# Reshaping a minibinder for a THUMP domain

The target is the THUMP domain of a probable tRNA sulfurtransferase from Lactococcus lactis subsp. cremoris.

Target sequence: AEVSNRLTKVFGIQNFSPSIKVEKSMPIIKKEVVALFKEIYSEGQTFKIATRRADHNFELDSTELNIALGDVVFDNFSYAKVQMKKPDITLRVEIRQDATYLSFED

Starting minibinder, 76 residues: SPEEERRRQQKILAFILYKLQDPAKNEEKVLAIFRSEPMSAEVIRIVLETMRDQMEKPNLSPEIRAAVQELLKALQ

Modelled complex:
Amino acid sequence: AEVSNRLTKVFGIQNFSPSIKVEKSMPIIKKEVVALFKEIYSEGQTFKIATRRADHNFELDSTELNIALGDVVFDNFSYAKVQMKKPDITLRVEIRQDATYLSFED
Amino acid sequence: SPEEERRRQQKILAFILYKLQDPAKNEEKVLAIFRSEPMSAEVIRIVLETMRDQMEKPNLSPEIRAAVQELLKALQ
């Protein structure tokens, strides 16, 4: 029981990457998505955008955000490919009342 | 250009794949893209593979089933 609980806590921490806090503005969010991809992306890797909206007043819904932010990746990374099942990179986007939070998983 | 066409194909693919995450909500938009946008054989194959599990569901609309059959013909 104790060993199992320790392993669960370790895996939970490893599954949660740090979030980058950005303003809730589409131009700023797009700029920060490009900047983040420049740091983590290797040519030919696959990706998906996974958006969640806690703020339902935001101008775009989650699907519209996934598409719009994905389009920015395609426009800036010539060989990027979208893949929903087991992509090399998942970019997580959370729209909250106070800000947008970006993080990634490999 | 080949780069522009590759980019266009990925944007079409992404649009379809994100819409297919909620197919009941997005059926008409998916059908519209199938009918209006030329898709490469690679993109068609990926779409069909993604739809495989959905084809087994009893509530899949007849229009979607017919569109899938047309996509299968396009790979031939």

None of these binders has been made or tested, so every structure and every effect on binding is a prediction.

## R7Q/Y18F

Problem: With the starting design as the template, is predicted binding worse or better with R7Q/Y18F?

Solution: Much worse. Both positions lie in the binder's first helix. Arg7 rests against target Phe74 and hydrogen-bonds to its backbone, while Tyr18 bonds to the backbone of target Ile49 and nestles among Ile49, Asn66, Ile67 and Met84. The mutant has no reliable bound pose. Losing the tyrosine hydroxyl is a plausible cause, but the two substitutions cannot be separated here.

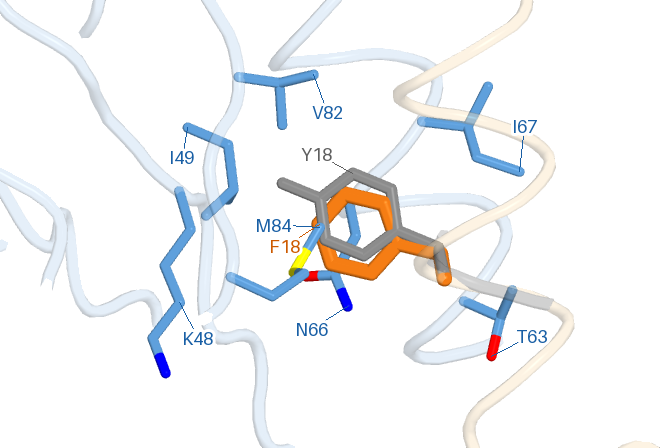
Y18F overlaid on the template's pose, with the old side chain gray, the new one orange, and target residues including Ile49, Asn66 and Ile67 blue. Each close-up shows one of several predicted models, with close polar atoms joined by dashes; the description keeps to bonds found in a majority of the models.

## L17F

Problem: Is L17F expected to raise or lower affinity?

Solution: It is expected to lower it sharply. Binder Leu17, in the first helix, lies against target Met84. With phenylalanine there, the binder cannot be placed confidently. Both side chains are hydrophobic, so the difficulty may be fitting a larger, rigid ring.

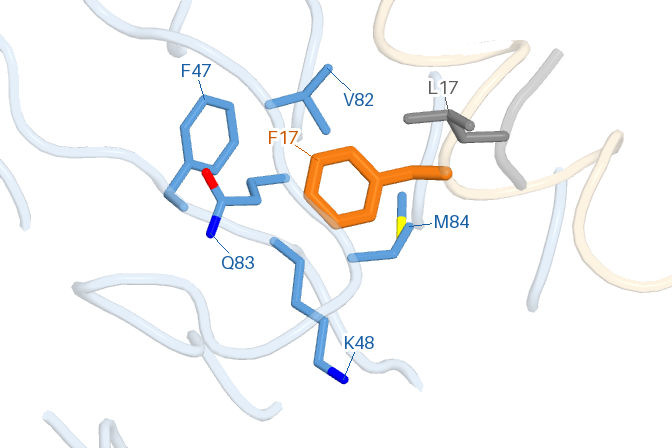
L17F overlaid on the template's pose, near target Phe47, Val82 and Met84.

## R6E/K57D

Problem: Does modelled binding survive R6E/K57D intact?

Solution: Yes, and it improves, making this mutant the template. In the first helix, Arg6 hydrogen-bonds to the backbone of target Ser78 and leans on Tyr79, whereas Glu6 only grazes target Tyr79 and Lys81. Binder position 57, in a loop, has no lasting target contact either way.

Elsewhere, binder Glu3 gains contact with target Tyr79 and binder Glu42 forms a salt bridge with target Lys81, though Tyr18 loses its packing against target Ile49. A more negative binder may suit the region around Lys81, but neither substitution can take the credit alone.

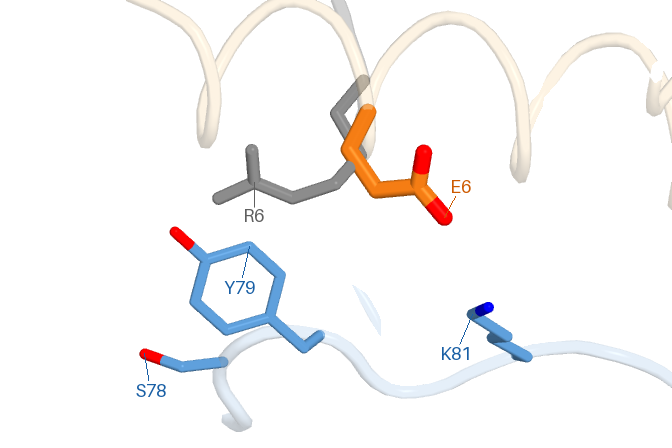
R6E beside target Ser78, Tyr79 and Lys81.

## Y18L

Problem: Is computed binding worse or better with Y18L?

Solution: Far worse. The template's Tyr18 hydrogen-bonds to the backbone of target Ile49 and touches Asn66, Ile67 and Met84. Leucine offers hydrophobic surface without the ring or hydroxyl, and no convincing complex emerges. Greasiness alone seems insufficient here.

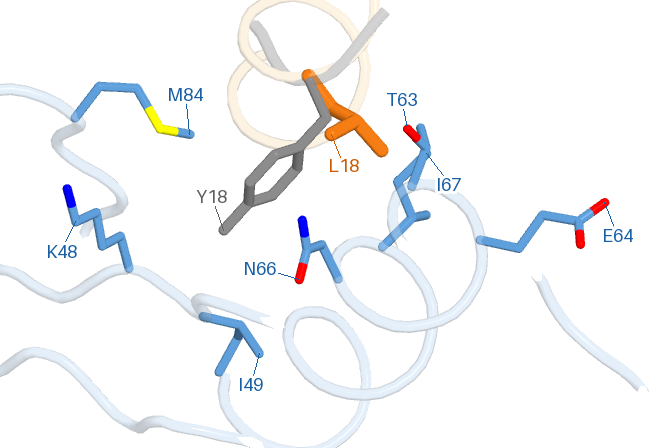
Y18L superimposed on the template's pose, with target Ile49, Asn66, Ile67 and Met84.

## F15S

Problem: Should we expect F15S to enhance or reduce affinity?

Solution: The prediction is enhanced affinity, and F15S joins the template. Binder Phe15, in the first helix, presses against target Ile67, which the small serine hardly reaches. Binder Tyr18 regains its packing against target Ile49, while binder Lys19 loses touch with target Thr63 and the bridge from binder Glu42 to target Lys81 disappears. Removing bulk may let the helix settle more comfortably.

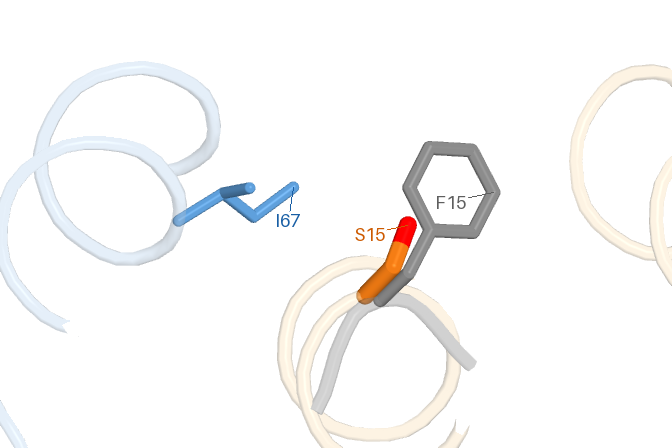
F15S next to target Ile67.

## Q10V

Problem: Does predicted binding come through Q10V intact?

Solution: No, it weakens greatly. Gln10, in the binder's first helix, lies against target Phe74 and Lys81 and hydrogen-bonds to the backbone of Val82. Valine is shorter and has no amide to make that bond, which may be why the mutant finds no dependable pose.

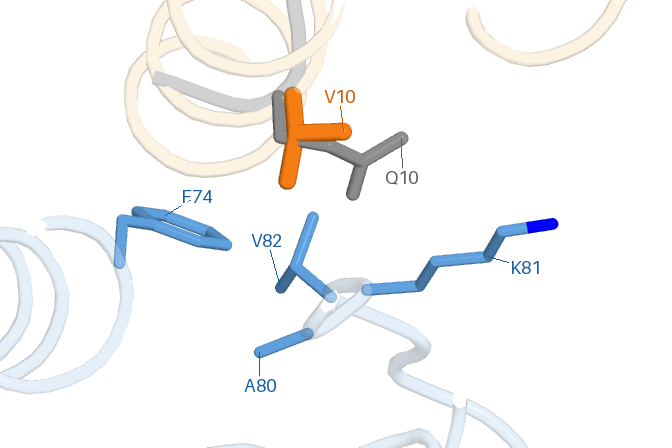
Q10V overlaid on the template's pose, among target Phe74, Lys81 and Val82.

## Y18V

Problem: Is modelled binding worse or better with Y18V?

Solution: Worse. Binder Val18 touches target Thr63, Asn66 and Ile67, but gives up tyrosine's hydrogen bond to the Ile49 backbone and its packing against Ile49 and Met84. The short side chain apparently covers only part of the site.

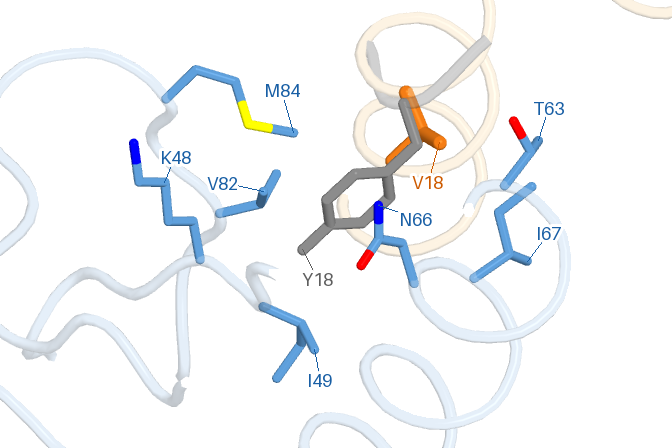
Y18V with target Ile49, Thr63, Asn66, Ile67 and Met84.

## R7V

Problem: Is R7V expected to be affinity-enhancing or affinity-reducing?

Solution: It is expected to be neither, so the template keeps Arg7. Valine loses the hydrogen bond to the backbone of target Phe74 but still rests on that residue and also meets Ser78. Binder Glu3 shifts its packing from target Tyr79 to Ser78. Arginine's bond thus looks dispensable, which casts suspicion on Y18F in the earlier R7Q/Y18F pair without settling the matter.

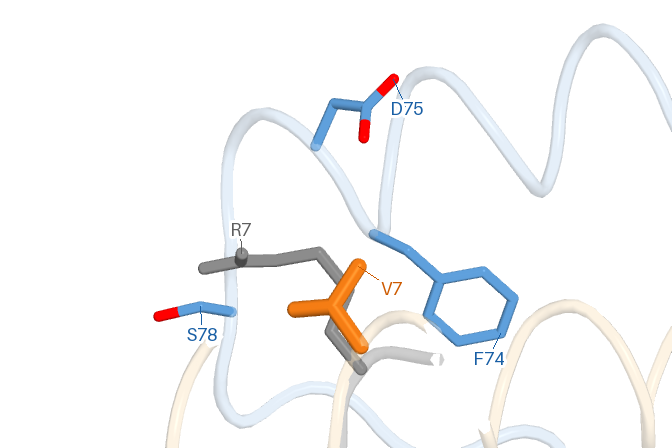
R7V beside target Phe74, Asp75 and Ser78.

## Q10L

Problem: Does computed binding hold up under Q10L?

Solution: No, it falls steeply. Binder Leu10 keeps contact with target Phe74 but loses Lys81 and the hydrogen bond to the Val82 backbone. The binder shifts, and its Glu3 no longer lies against target Tyr79. Since valine and leucine both fare badly, glutamine's polar tip probably helps hold the helix in position.

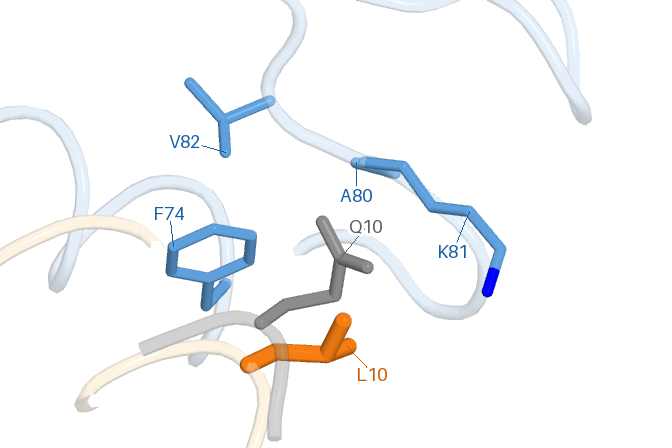
Q10L among target Phe74, Ala80, Lys81 and Val82.

## P2N

Problem: Is predicted binding worse or better with P2N?

Solution: Neither; it is about the same. Position 2 sits at the start of the binder's first helix, where neither proline nor asparagine makes a persistent target contact. The template retains proline.

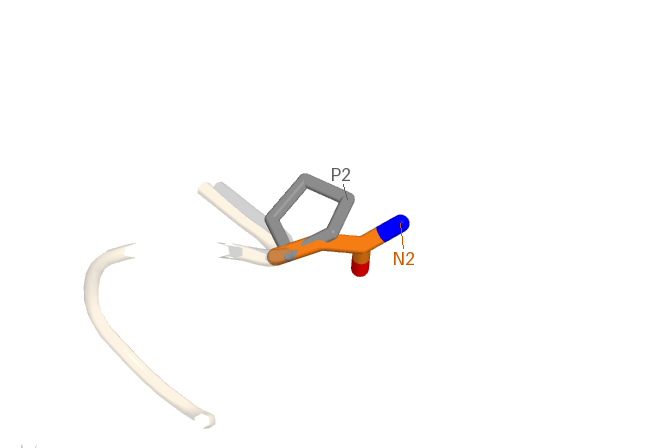
P2N, with no target residue near enough to draw.

## Y18L with Ser15 in place

Problem: Now that the template carries F15S, is Y18L expected to raise or lower affinity?

Solution: It is expected to lower it drastically. In this template, Tyr18 both bonds to and packs against target Ile49, alongside Asn66, Ile67 and Met84. The leucine mutant again lacks a trustworthy pose, so a smaller neighbour at binder position 15 does not appear to make tyrosine replaceable.

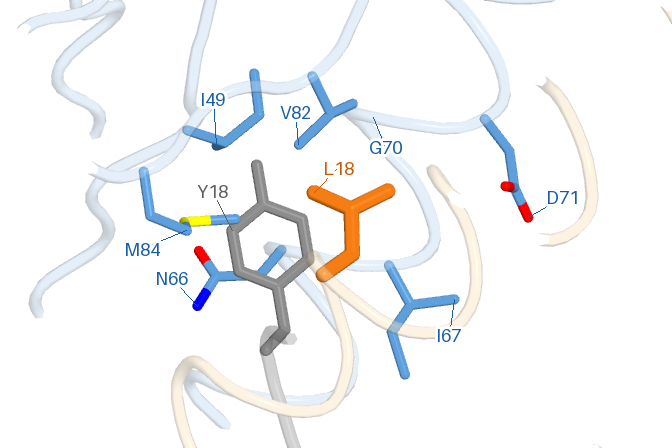
Y18L near target Ile49, Asn66, Ile67 and Met84.

## K11M/K25R

Problem: Does modelled binding survive K11M/K25R intact?

Solution: No, it weakens severely. Lys11, in the binder's first helix, forms a salt bridge with target Asp75 and lies along Asp71 and Phe74. Lys25, in its second helix, pairs with target Asp61. The mutant cannot be positioned with confidence. Methionine removes a charge while arginine preserves one, making K11M the likelier cause, though the pair does not isolate it.

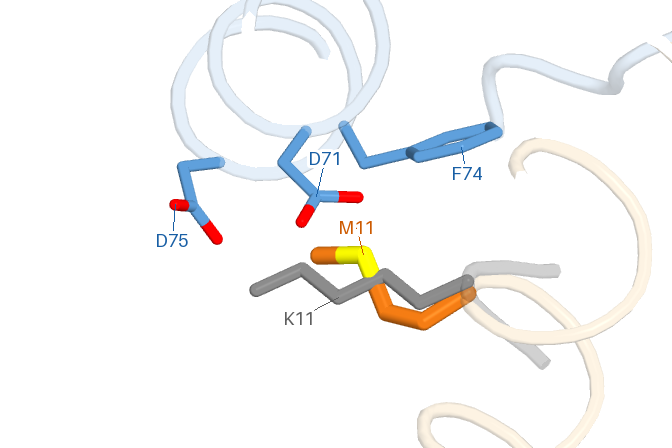
K11M superimposed on the template's pose, facing target Asp71, Phe74 and Asp75.

## S15N/Y18H

Problem: Is computed binding worse or better with S15N/Y18H?

Solution: Much worse. Binder Ser15 only brushes target Ile67, whereas Tyr18 is well embedded and bonded to the backbone of target Ile49. No credible bound arrangement remains after the substitutions. Histidine is aromatic and can hydrogen-bond, but may lack tyrosine's reach; the asparagine could also contribute.

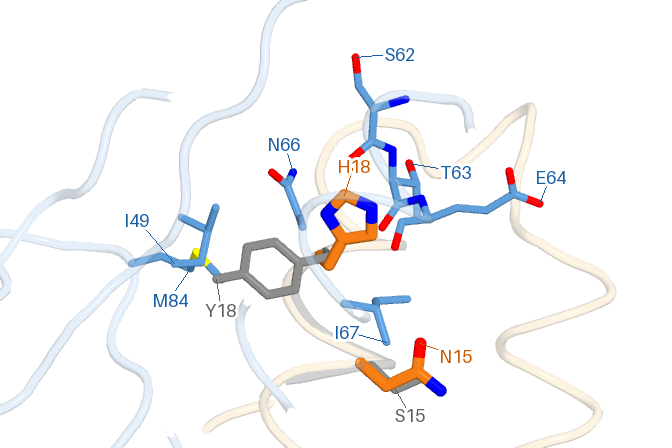
S15N and Y18H overlaid on the template's pose, with target Ile49, Thr63, Asn66 and Ile67.

## E56A

Problem: Should we expect E56A to enhance or reduce affinity?

Solution: It is predicted to enhance it, and this mutant becomes the template. Position 56, in the binder's third helix, makes no stable contact with the target as glutamate or alanine, so contacts do not explain the gain. Alanine's preference for helices might help the fold, but that is conjecture.

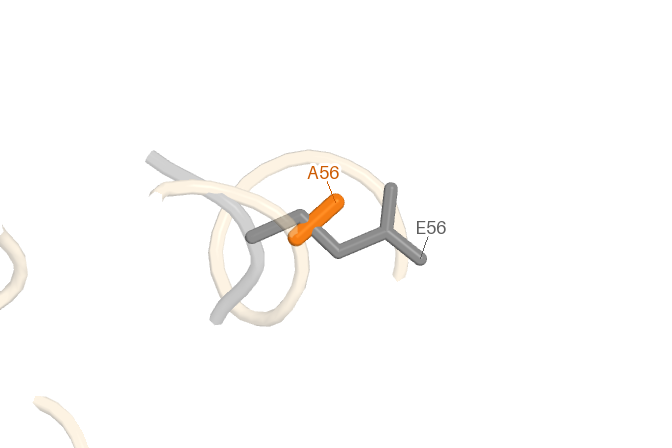
E56A, with no target residue close enough to show.

## K11I

Problem: Does predicted binding withstand K11I?

Solution: No, it drops sharply. Isoleucine cannot reproduce the salt bridge from binder Lys11 to target Asp75, and its branched shape may fit poorly against Asp71 and Phe74. The mutant has no reliable pose. This time position 11 changes alone, supporting the idea that this acidic patch favors a long, positive side chain.

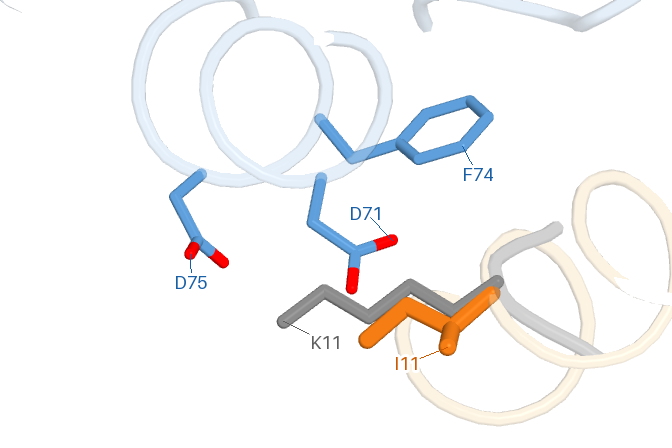
K11I overlaid on the template's pose, beside target Asp71, Phe74 and Asp75.

## S15M

Problem: Is modelled binding worse or better with S15M?

Solution: Worse. Binder Met15 makes real contact with target Ile67, which serine only skims. Phenylalanine makes that contact too, and both trail serine. Extra hydrophobic contact need not help, perhaps because a large side chain here interferes with how the rest of the helix sits.

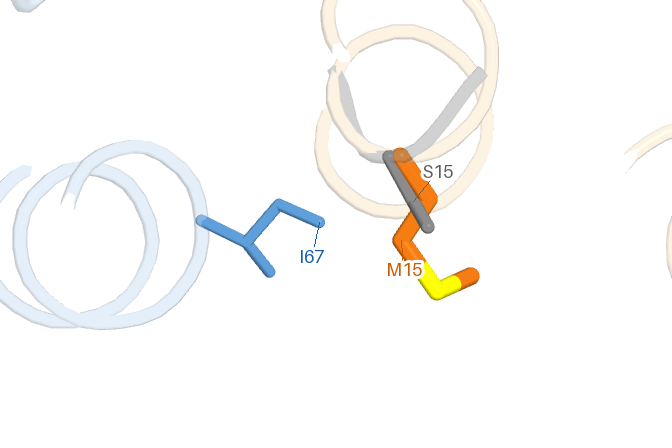
S15M next to target Ile67.

## E3H

Problem: Is E3H expected to raise or lower affinity?

Solution: It is expected to lower it. Glu3, early in the binder's first helix, hydrogen-bonds to target Ser78 and rests against Tyr79. Histidine stays against Tyr79 and moves its hydrogen bond there. The exchange appears unequal, whether because of the lost Ser78 bond or the lost negative charge.

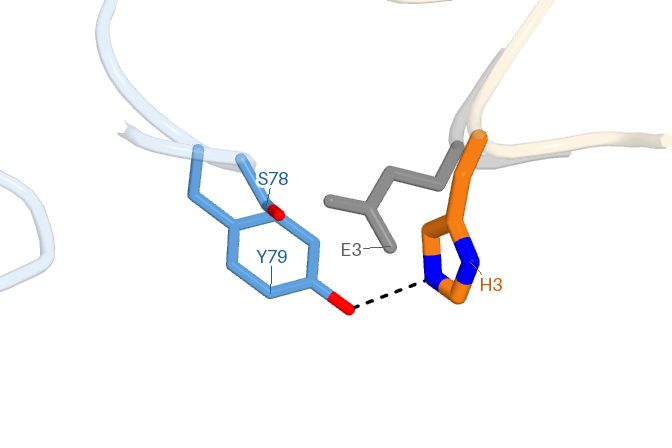
E3H beside target Ser78 and Tyr79.

## Y18N

Problem: Does computed binding survive Y18N intact?

Solution: No, it weakens greatly. Asparagine can form hydrogen bonds, but is probably too short to reach the backbone of target Ile49 while covering Asn66, Ile67 and Met84 as binder Tyr18 does. No well-defined complex is predicted.

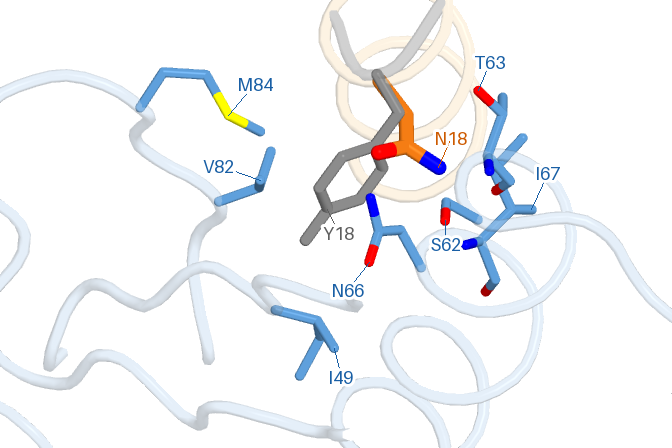
Y18N superimposed on the template's pose, with target Ile49, Asn66, Ile67 and Met84.

## R6E/F15S/E56A/K57D together

The best design carries R6E/F15S/E56A/K57D. It is predicted to bind far better than the starting design, through a confidently modelled interface.

Final sequence: SPEEEERRQQKILASILYKLQDPAKNEEKVLAIFRSEPMSAEVIRIVLETMRDQMADPNLSPEIRAAVQELLKALQ

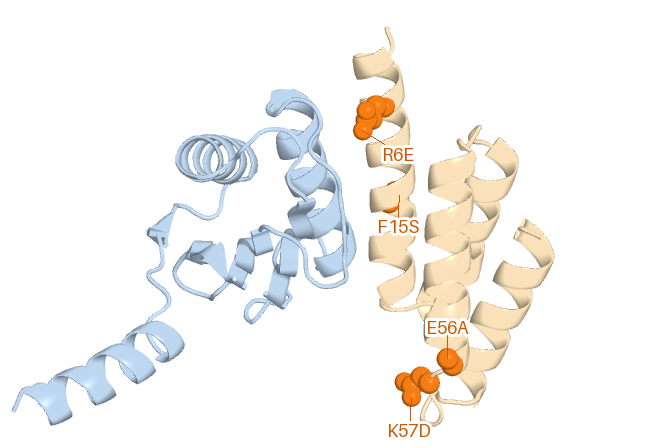
The whole final complex, with the target pale blue, the binder pale orange and the side chains of R6E/F15S/E56A/K57D as orange spheres.

## What this target wants from a binder

The predictions favor a helix that presents three side chains, each combining packing with a polar interaction. Glutamine at binder position 10 bonds to the backbone of target Val82, lysine at 11 pairs with target Asp75, and tyrosine at 18 bonds to the backbone of target Ile49 while lying against Asn66, Ile67 and Met84.

Around them, binder Leu13, Ala14 and Leu17 cover the hydrophobic surface formed by target Phe74, Val82 and Met84. At the edges, binder Glu3 and Glu6 meet the target loop holding Ser78 and Tyr79, binder Lys19 touches target Ile67, and binder Lys25 pairs with target Asp61.

The models also prefer a small serine at binder position 15, alanine at 56, and Glu6 and Asp57 as a pair, while tolerating valine at 7 and asparagine at 2. They argue against aliphatic replacements at 10 and 11, shorter side chains at 18, histidine at 3, phenylalanine at 17 and large hydrophobic residues at 15.